Q: The target is a DUF370 domain-containing protein from Clostridia: MYLHIGRDMIVPQEEIVAIIDIDLSRKSDLTREFLQVAEVEGALQAVAKDEEPKSCIITTSKVYLSSISSATLLKRAESGKLNLF

The starting nanobody is: QVQLQESGGGLVQAGGSLRLSCAASERTLRTYSMGWFRQGPGKEREFAAAISWSIGYTYYADSVKGRFTISRDNDKNTVYLQMNSLKPDDTAVYYCAASRLLPWLFEEFPDEIDYWGQGTQVTVSS

A: Every structure and outcome here is a computational prediction, with nothing measured in a lab.

Q: Numbering each chain sequentially, what does p.Glu108Asp + p.Pro110Glu do in the binder's CDR3?

A: It gives a predicted gain and becomes the baseline. The shorter Asp108 keeps the salt bridge that glutamate makes with target Arg26, while position 110 has no stable target contact before or after. These contacts don't explain the gain.

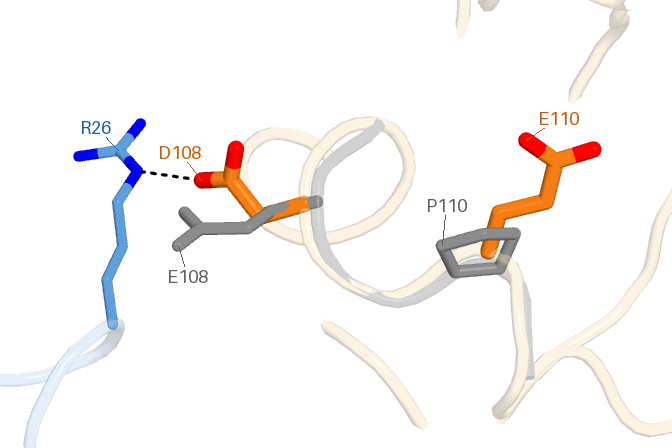
The mutations p.Glu108Asp + p.Pro110Glu with target Arg26, showing old side chains in gray, new ones in orange and the target's in blue. In every panel, a dashed line is a polar contact in that particular model; the description keeps to bonds found in a majority of the models.

Q: What about p.Trp53Phe + p.Glu112Gln?

A: The pair is computed to be favorable and is carried forward. Trp53 in CDR2 only grazes target Glu39, as Glu112 in CDR3 does target Arg32, and neither replacement holds a contact. Binder Ser54 now hydrogen-bonds to Glu39 through its side chain instead of its backbone, so the benefit may be indirect.

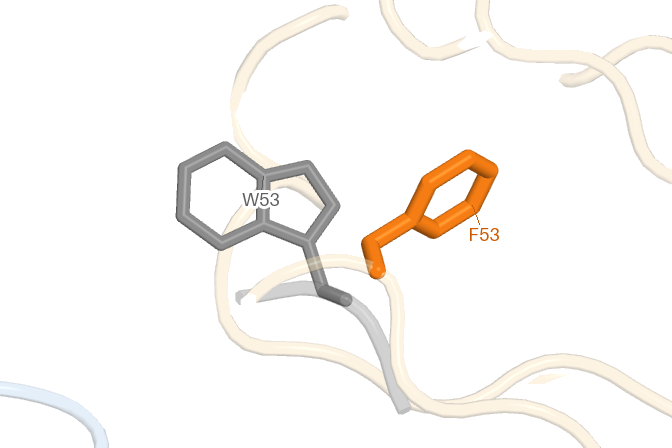
The site of p.Trp53Phe, with no target residue near enough to draw.

Q: How does p.Ser54Asp + p.Leu102Ala fare?

A: It is a large predicted loss, so the baseline stays. Asp54 puts a negative charge beside target Glu39, where serine offers a hydrogen bond. In CDR3, Ala102 gives up leucine's packing against target Leu35 and Leu44. Charge repulsion and lost hydrophobic contact could both contribute.

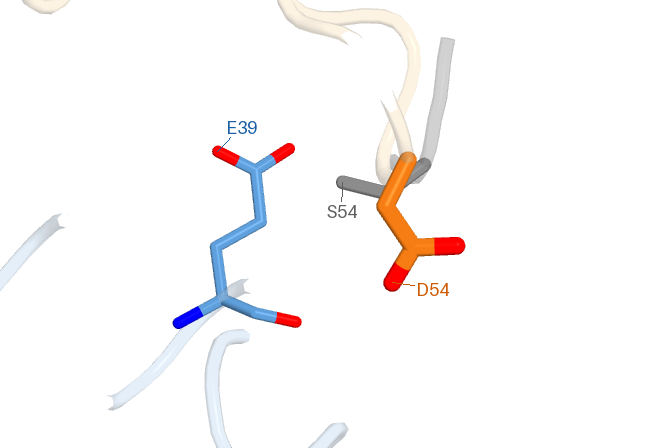
The mutation p.Ser54Asp beside target Glu39.

Q: And p.Glu107Arg on its own?

A: The prediction is essentially unchanged, and the mutation is not kept. Glu107 in CDR3 has no lasting target contact, while arginine comes near the positive target Arg26. That pairing of like charges appears tolerated.

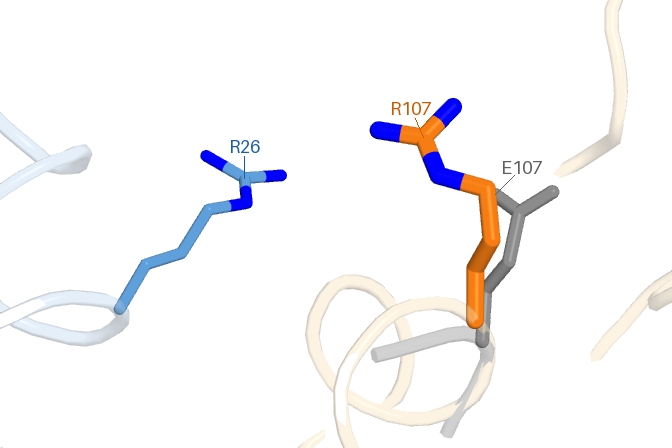
The mutation p.Glu107Arg near target Arg26.

Q: What happens with p.Thr31Arg + p.Phe109Tyr?

A: The calculation strongly disfavors it. Position 31 in CDR1 rests against target Val40 either way. In CDR3, Phe109 lies against target Arg26 and Arg32, whereas tyrosine trades the Arg26 packing for a hydrogen bond to its backbone. That may be a poor exchange, though Arg31 could also be responsible.

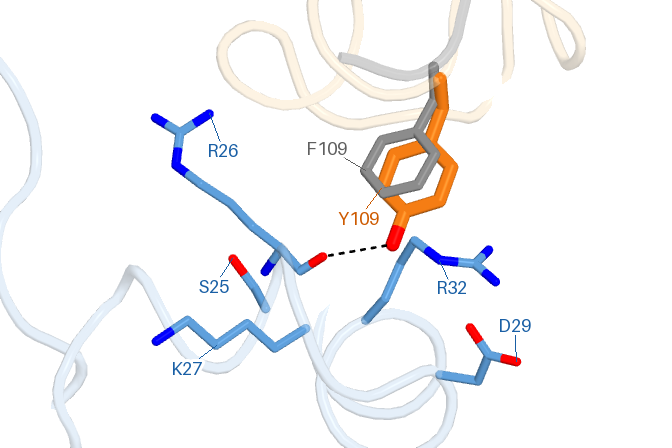
The mutation p.Phe109Tyr among target Ser25, Arg26, Lys27, Asp29 and Arg32.

Q: What does the round with p.Gly56Ala + p.Thr58Val show?

A: It is computed to be about neutral, leaving the baseline in place. Both sit in CDR2, where position 56 still just brushes target Lys49. Val58 keeps the backbone-to-backbone hydrogen bond with Lys49, loses the one from threonine's hydroxyl and adds contact with target Asp50. These changes may offset each other.

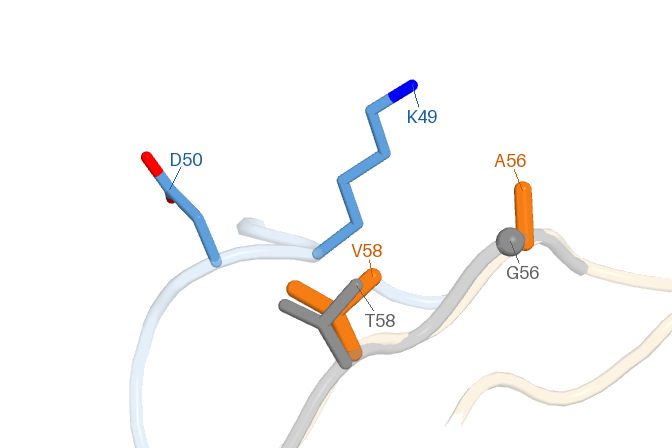
The mutations p.Gly56Ala + p.Thr58Val with target Lys49 and Asp50.

Q: How about p.Leu102Phe + p.Phe109Ser?

A: That design is predicted to bind much more weakly. Phe102 retains target Leu35 and Leu44 and also reaches Gln36 and Glu39, but binder Ser52 loses its hydrogen bond to Glu39. Ser109 lets go of both target arginines. Losing the ring at 109, crowding at 102, or both could explain it.

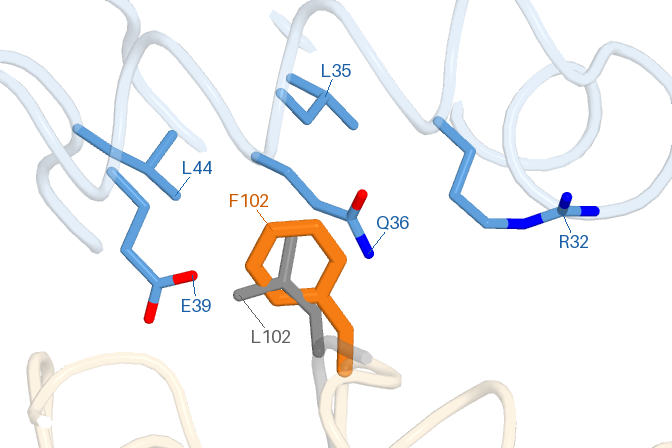
The mutation p.Leu102Phe with target Arg32, Leu35, Gln36, Glu39 and Leu44.

Q: And p.Leu105Phe + p.Phe109Tyr?

A: A large predicted loss results. Leu105 in CDR3 sits against target Ser25, Arg26 and Arg32; phenylalanine leaves Ser25 and reaches target Thr31 and Leu35. Tyr109 moves off Arg26 to hydrogen-bond with target Lys27, Ser28 and Asp29. Binder Thr58 also loses its backbone pairing with target Lys49, suggesting that the added bulk shifts the binder.

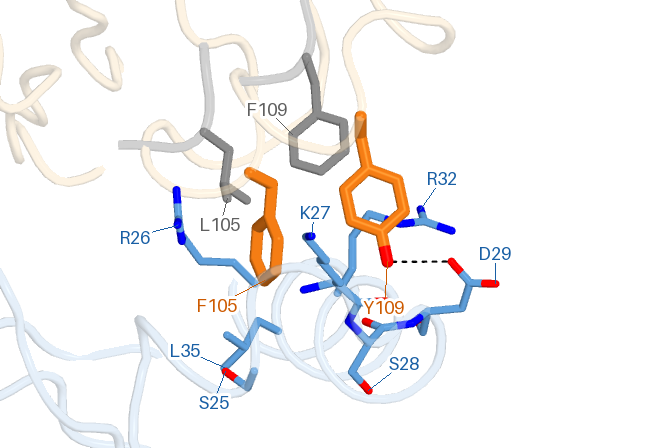
The mutations p.Leu105Phe + p.Phe109Tyr with target Ser25 through Asp29, Arg32 and Leu35.

Q: What comes of p.Thr31Tyr + p.Tyr57Asp?

A: It is computed to be highly unfavorable. In the baseline, binder Thr31 touches target Val40, and Tyr57 in CDR2 covers target Ala46, Lys49, Pro53 and Leu65. The mutant cannot be placed reliably, so its contacts are unknown. Aspartate plausibly suits that largely nonpolar patch poorly.

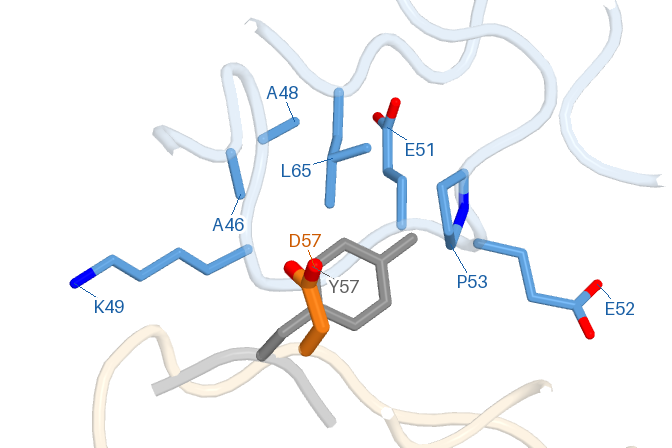
The site of p.Tyr57Asp, with target residues including Ala46, Lys49, Pro53 and Leu65.

Q: What is the effect of p.Leu102Gly + p.Asp108Ala?

A: This too is a large predicted loss, with no dependable model of the complex. The mutations remove the side chains that pack against target Leu35 and Leu44 and form the salt bridge to target Arg26. Either removal could matter, and glycine may also loosen the loop.

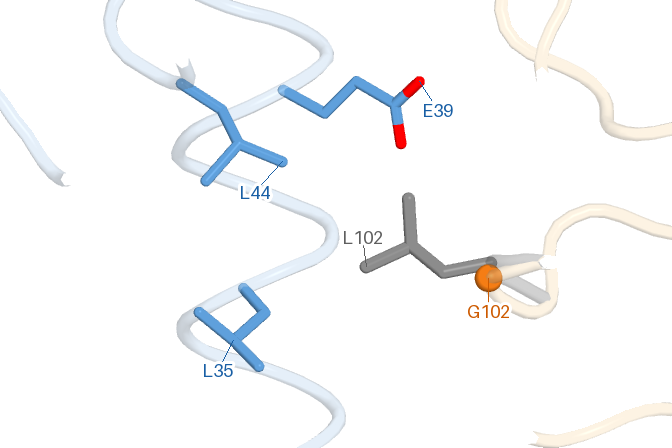
The site of p.Leu102Gly with target Leu35, Glu39 and Leu44.

Q: How does p.Tyr57Trp + p.Asp108Gly compare with the baseline?

A: Much weaker binding is predicted. Trp57 keeps tyrosine's contacts and spreads onto target Ala48, Glu51, Glu52 and Ser66, while Gly108 loses the salt bridge to target Arg26. Either the wider contact fails to make up for that bridge, or the bigger ring is itself a burden.

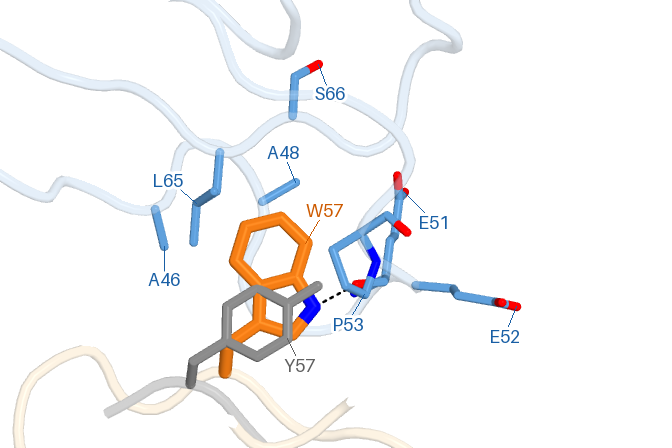
The mutation p.Tyr57Trp with target residues including Ala48, Glu51, Pro53 and Ser66.

Q: And p.Ile55Phe + p.Leu105Ile?

A: The calculation disfavors it. Ile55 in CDR2 leans on target Leu44, and phenylalanine adds Glu39, Ala46 and Leu65. However, binder Ser52 loses its hydrogen bond to Glu39, and Ile105 no longer meets target Arg26. The lost contacts may be worth more than the new ones.

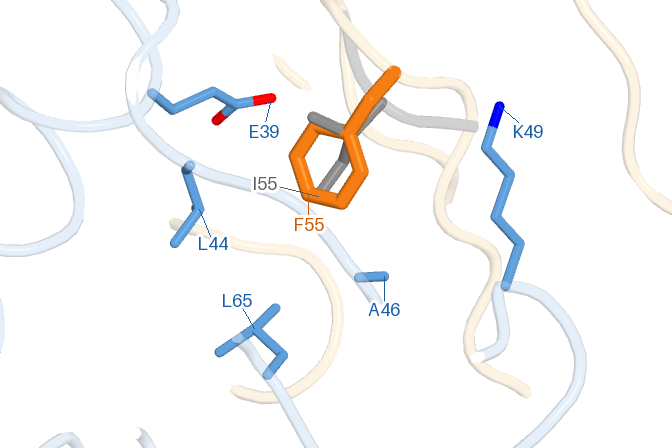
The mutation p.Ile55Phe with target Glu39, Leu44, Ala46, Lys49 and Leu65.

Q: What about p.Tyr57Ala + p.Leu105Tyr?

A: It comes out as a predicted loss. Ala57 only skims target Ala46 and Lys49. Tyr105 gains a hydrogen bond to target Ser25 as binder Trp104 loses its own, and neither position 105 nor Phe109 still packs against target Arg26. Thinner packing at both sites is a possible cause.

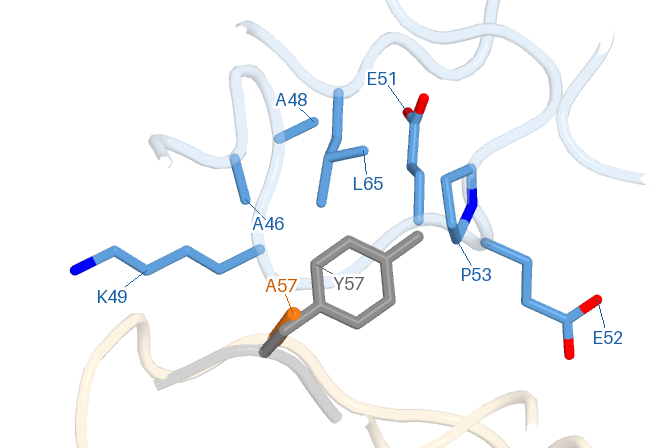
The mutation p.Tyr57Ala with target residues including Ala46, Lys49, Pro53 and Leu65.

Q: What does p.Tyr57Leu do alone?

A: It is predicted to bind much more tightly and becomes the baseline. Leucine keeps the packing against target Ala46, Lys49 and Pro53, giving up Leu65 and a hydrogen bond to the backbone of target Glu51. Binder Trp104 gains contact with target Leu35. A compact hydrophobic side chain may fit this patch better and let CDR3 settle.

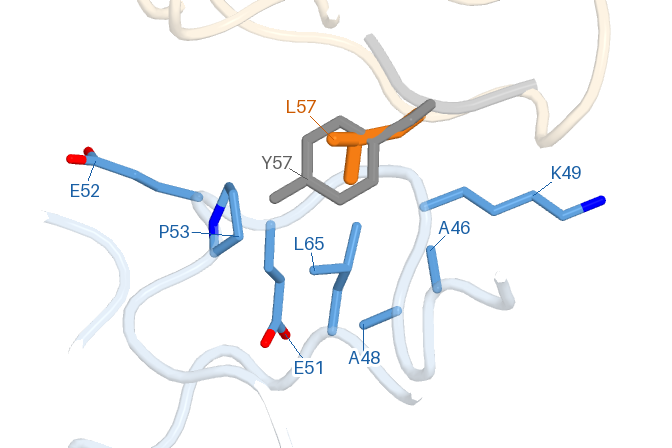
The mutation p.Tyr57Leu with target residues including Ala46, Lys49, Glu51 and Pro53.

Q: How does p.Leu101Val + p.Trp104Phe turn out?

A: This CDR3 pair is strongly disfavored by the calculation. Position 101 stays at the fringe of target Gln36. Phe104 retains target Ile22, Pro53 and Leu65, but loses Leu35 and, lacking the indole NH, the hydrogen bond to Ser25. The salt bridge from binder framework Lys65 to target Glu52 also disappears. Position 104 seems the likelier cause, though it isn't changed alone.

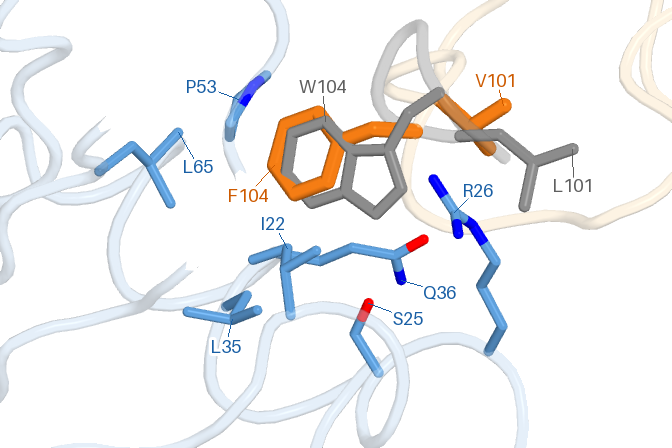
The mutations p.Leu101Val + p.Trp104Phe with target residues including Ile22, Ser25, Leu35 and Gln36.

Q: And p.Leu57Thr + p.Phe109Tyr?

A: It is computed to be very unfavorable. The smaller, more polar Thr57 only brushes the patch that leucine covers. Tyr109 hydrogen-bonds to target Arg32 and the Arg26 backbone but stops packing against Arg26, and binder Trp104 loses target Leu35. The new hydrogen bonds apparently don't repay the lost packing.

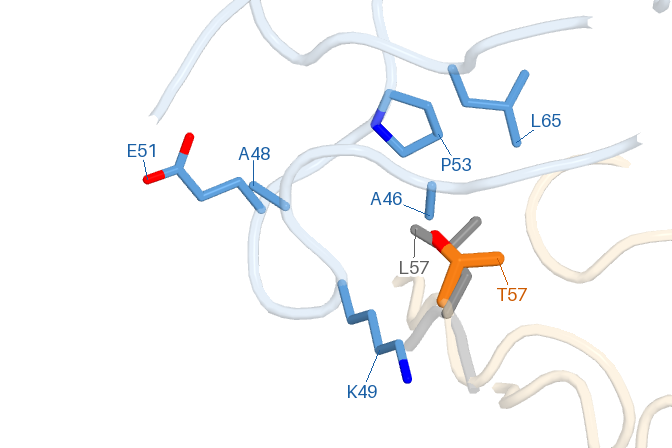
The mutation p.Leu57Thr with target residues including Ala46, Lys49, Glu51 and Pro53.

Q: Which design is best overall?

A: The baseline carrying p.Trp53Phe + p.Tyr57Leu + p.Glu108Asp + p.Pro110Glu + p.Glu112Gln, a large predicted gain over the start: QVQLQESGGGLVQAGGSLRLSCAASERTLRTYSMGWFRQGPGKEREFAAAISFSIGLTYYADSVKGRFTISRDNDKNTVYLQMNSLKPDDTAVYYCAASRLLPWLFEDFEDQIDYWGQGTQVTVSS

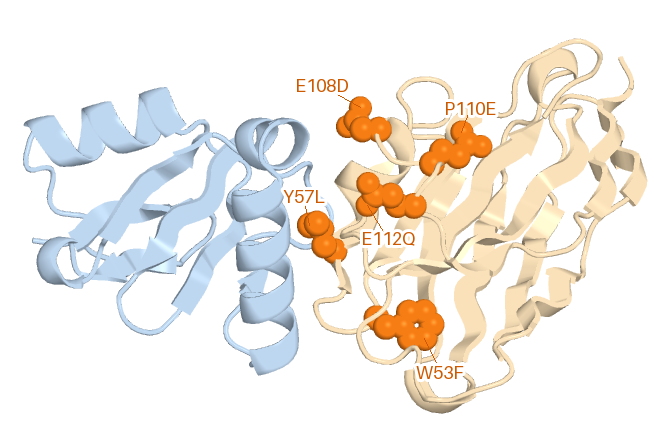
The final complex, with the target pale blue, the binder pale orange and side chains that differ from the start as orange spheres.

Q: What does this target want from a binder?

A: The predictions favor hydrophobic side chains of well-matched size. The clearest case is binder Leu57, against target Ala46, Lys49 and Pro53. Evidence from paired mutations supports Leu102 against target Leu35 and Leu44, Ile55 beside Leu44, and Trp104 covering target Ile22, Leu35, Pro53 and Leu65 while hydrogen-bonding to Ser25. Binder Leu105 and Phe109 supply nonpolar surfaces for target Arg26 and Arg32.

Around that core, the favored design pairs binder Asp108 with target Arg26, binder Lys65 with target Glu52, and the Thr58 backbone with target Lys49. Binder Ser52 and Ser54 offer small, neutral hydrogen-bond donors to target Glu39.

The calculations argue against acids at binder positions 54 or 57, tiny residues at 57, 102, 108 or 109, phenylalanine at 104, tyrosine at 109, and added aromatic bulk at 55, 57, 102 or 105, although each of these appears only alongside another mutation. Touching more of the target does not by itself bring a predicted gain.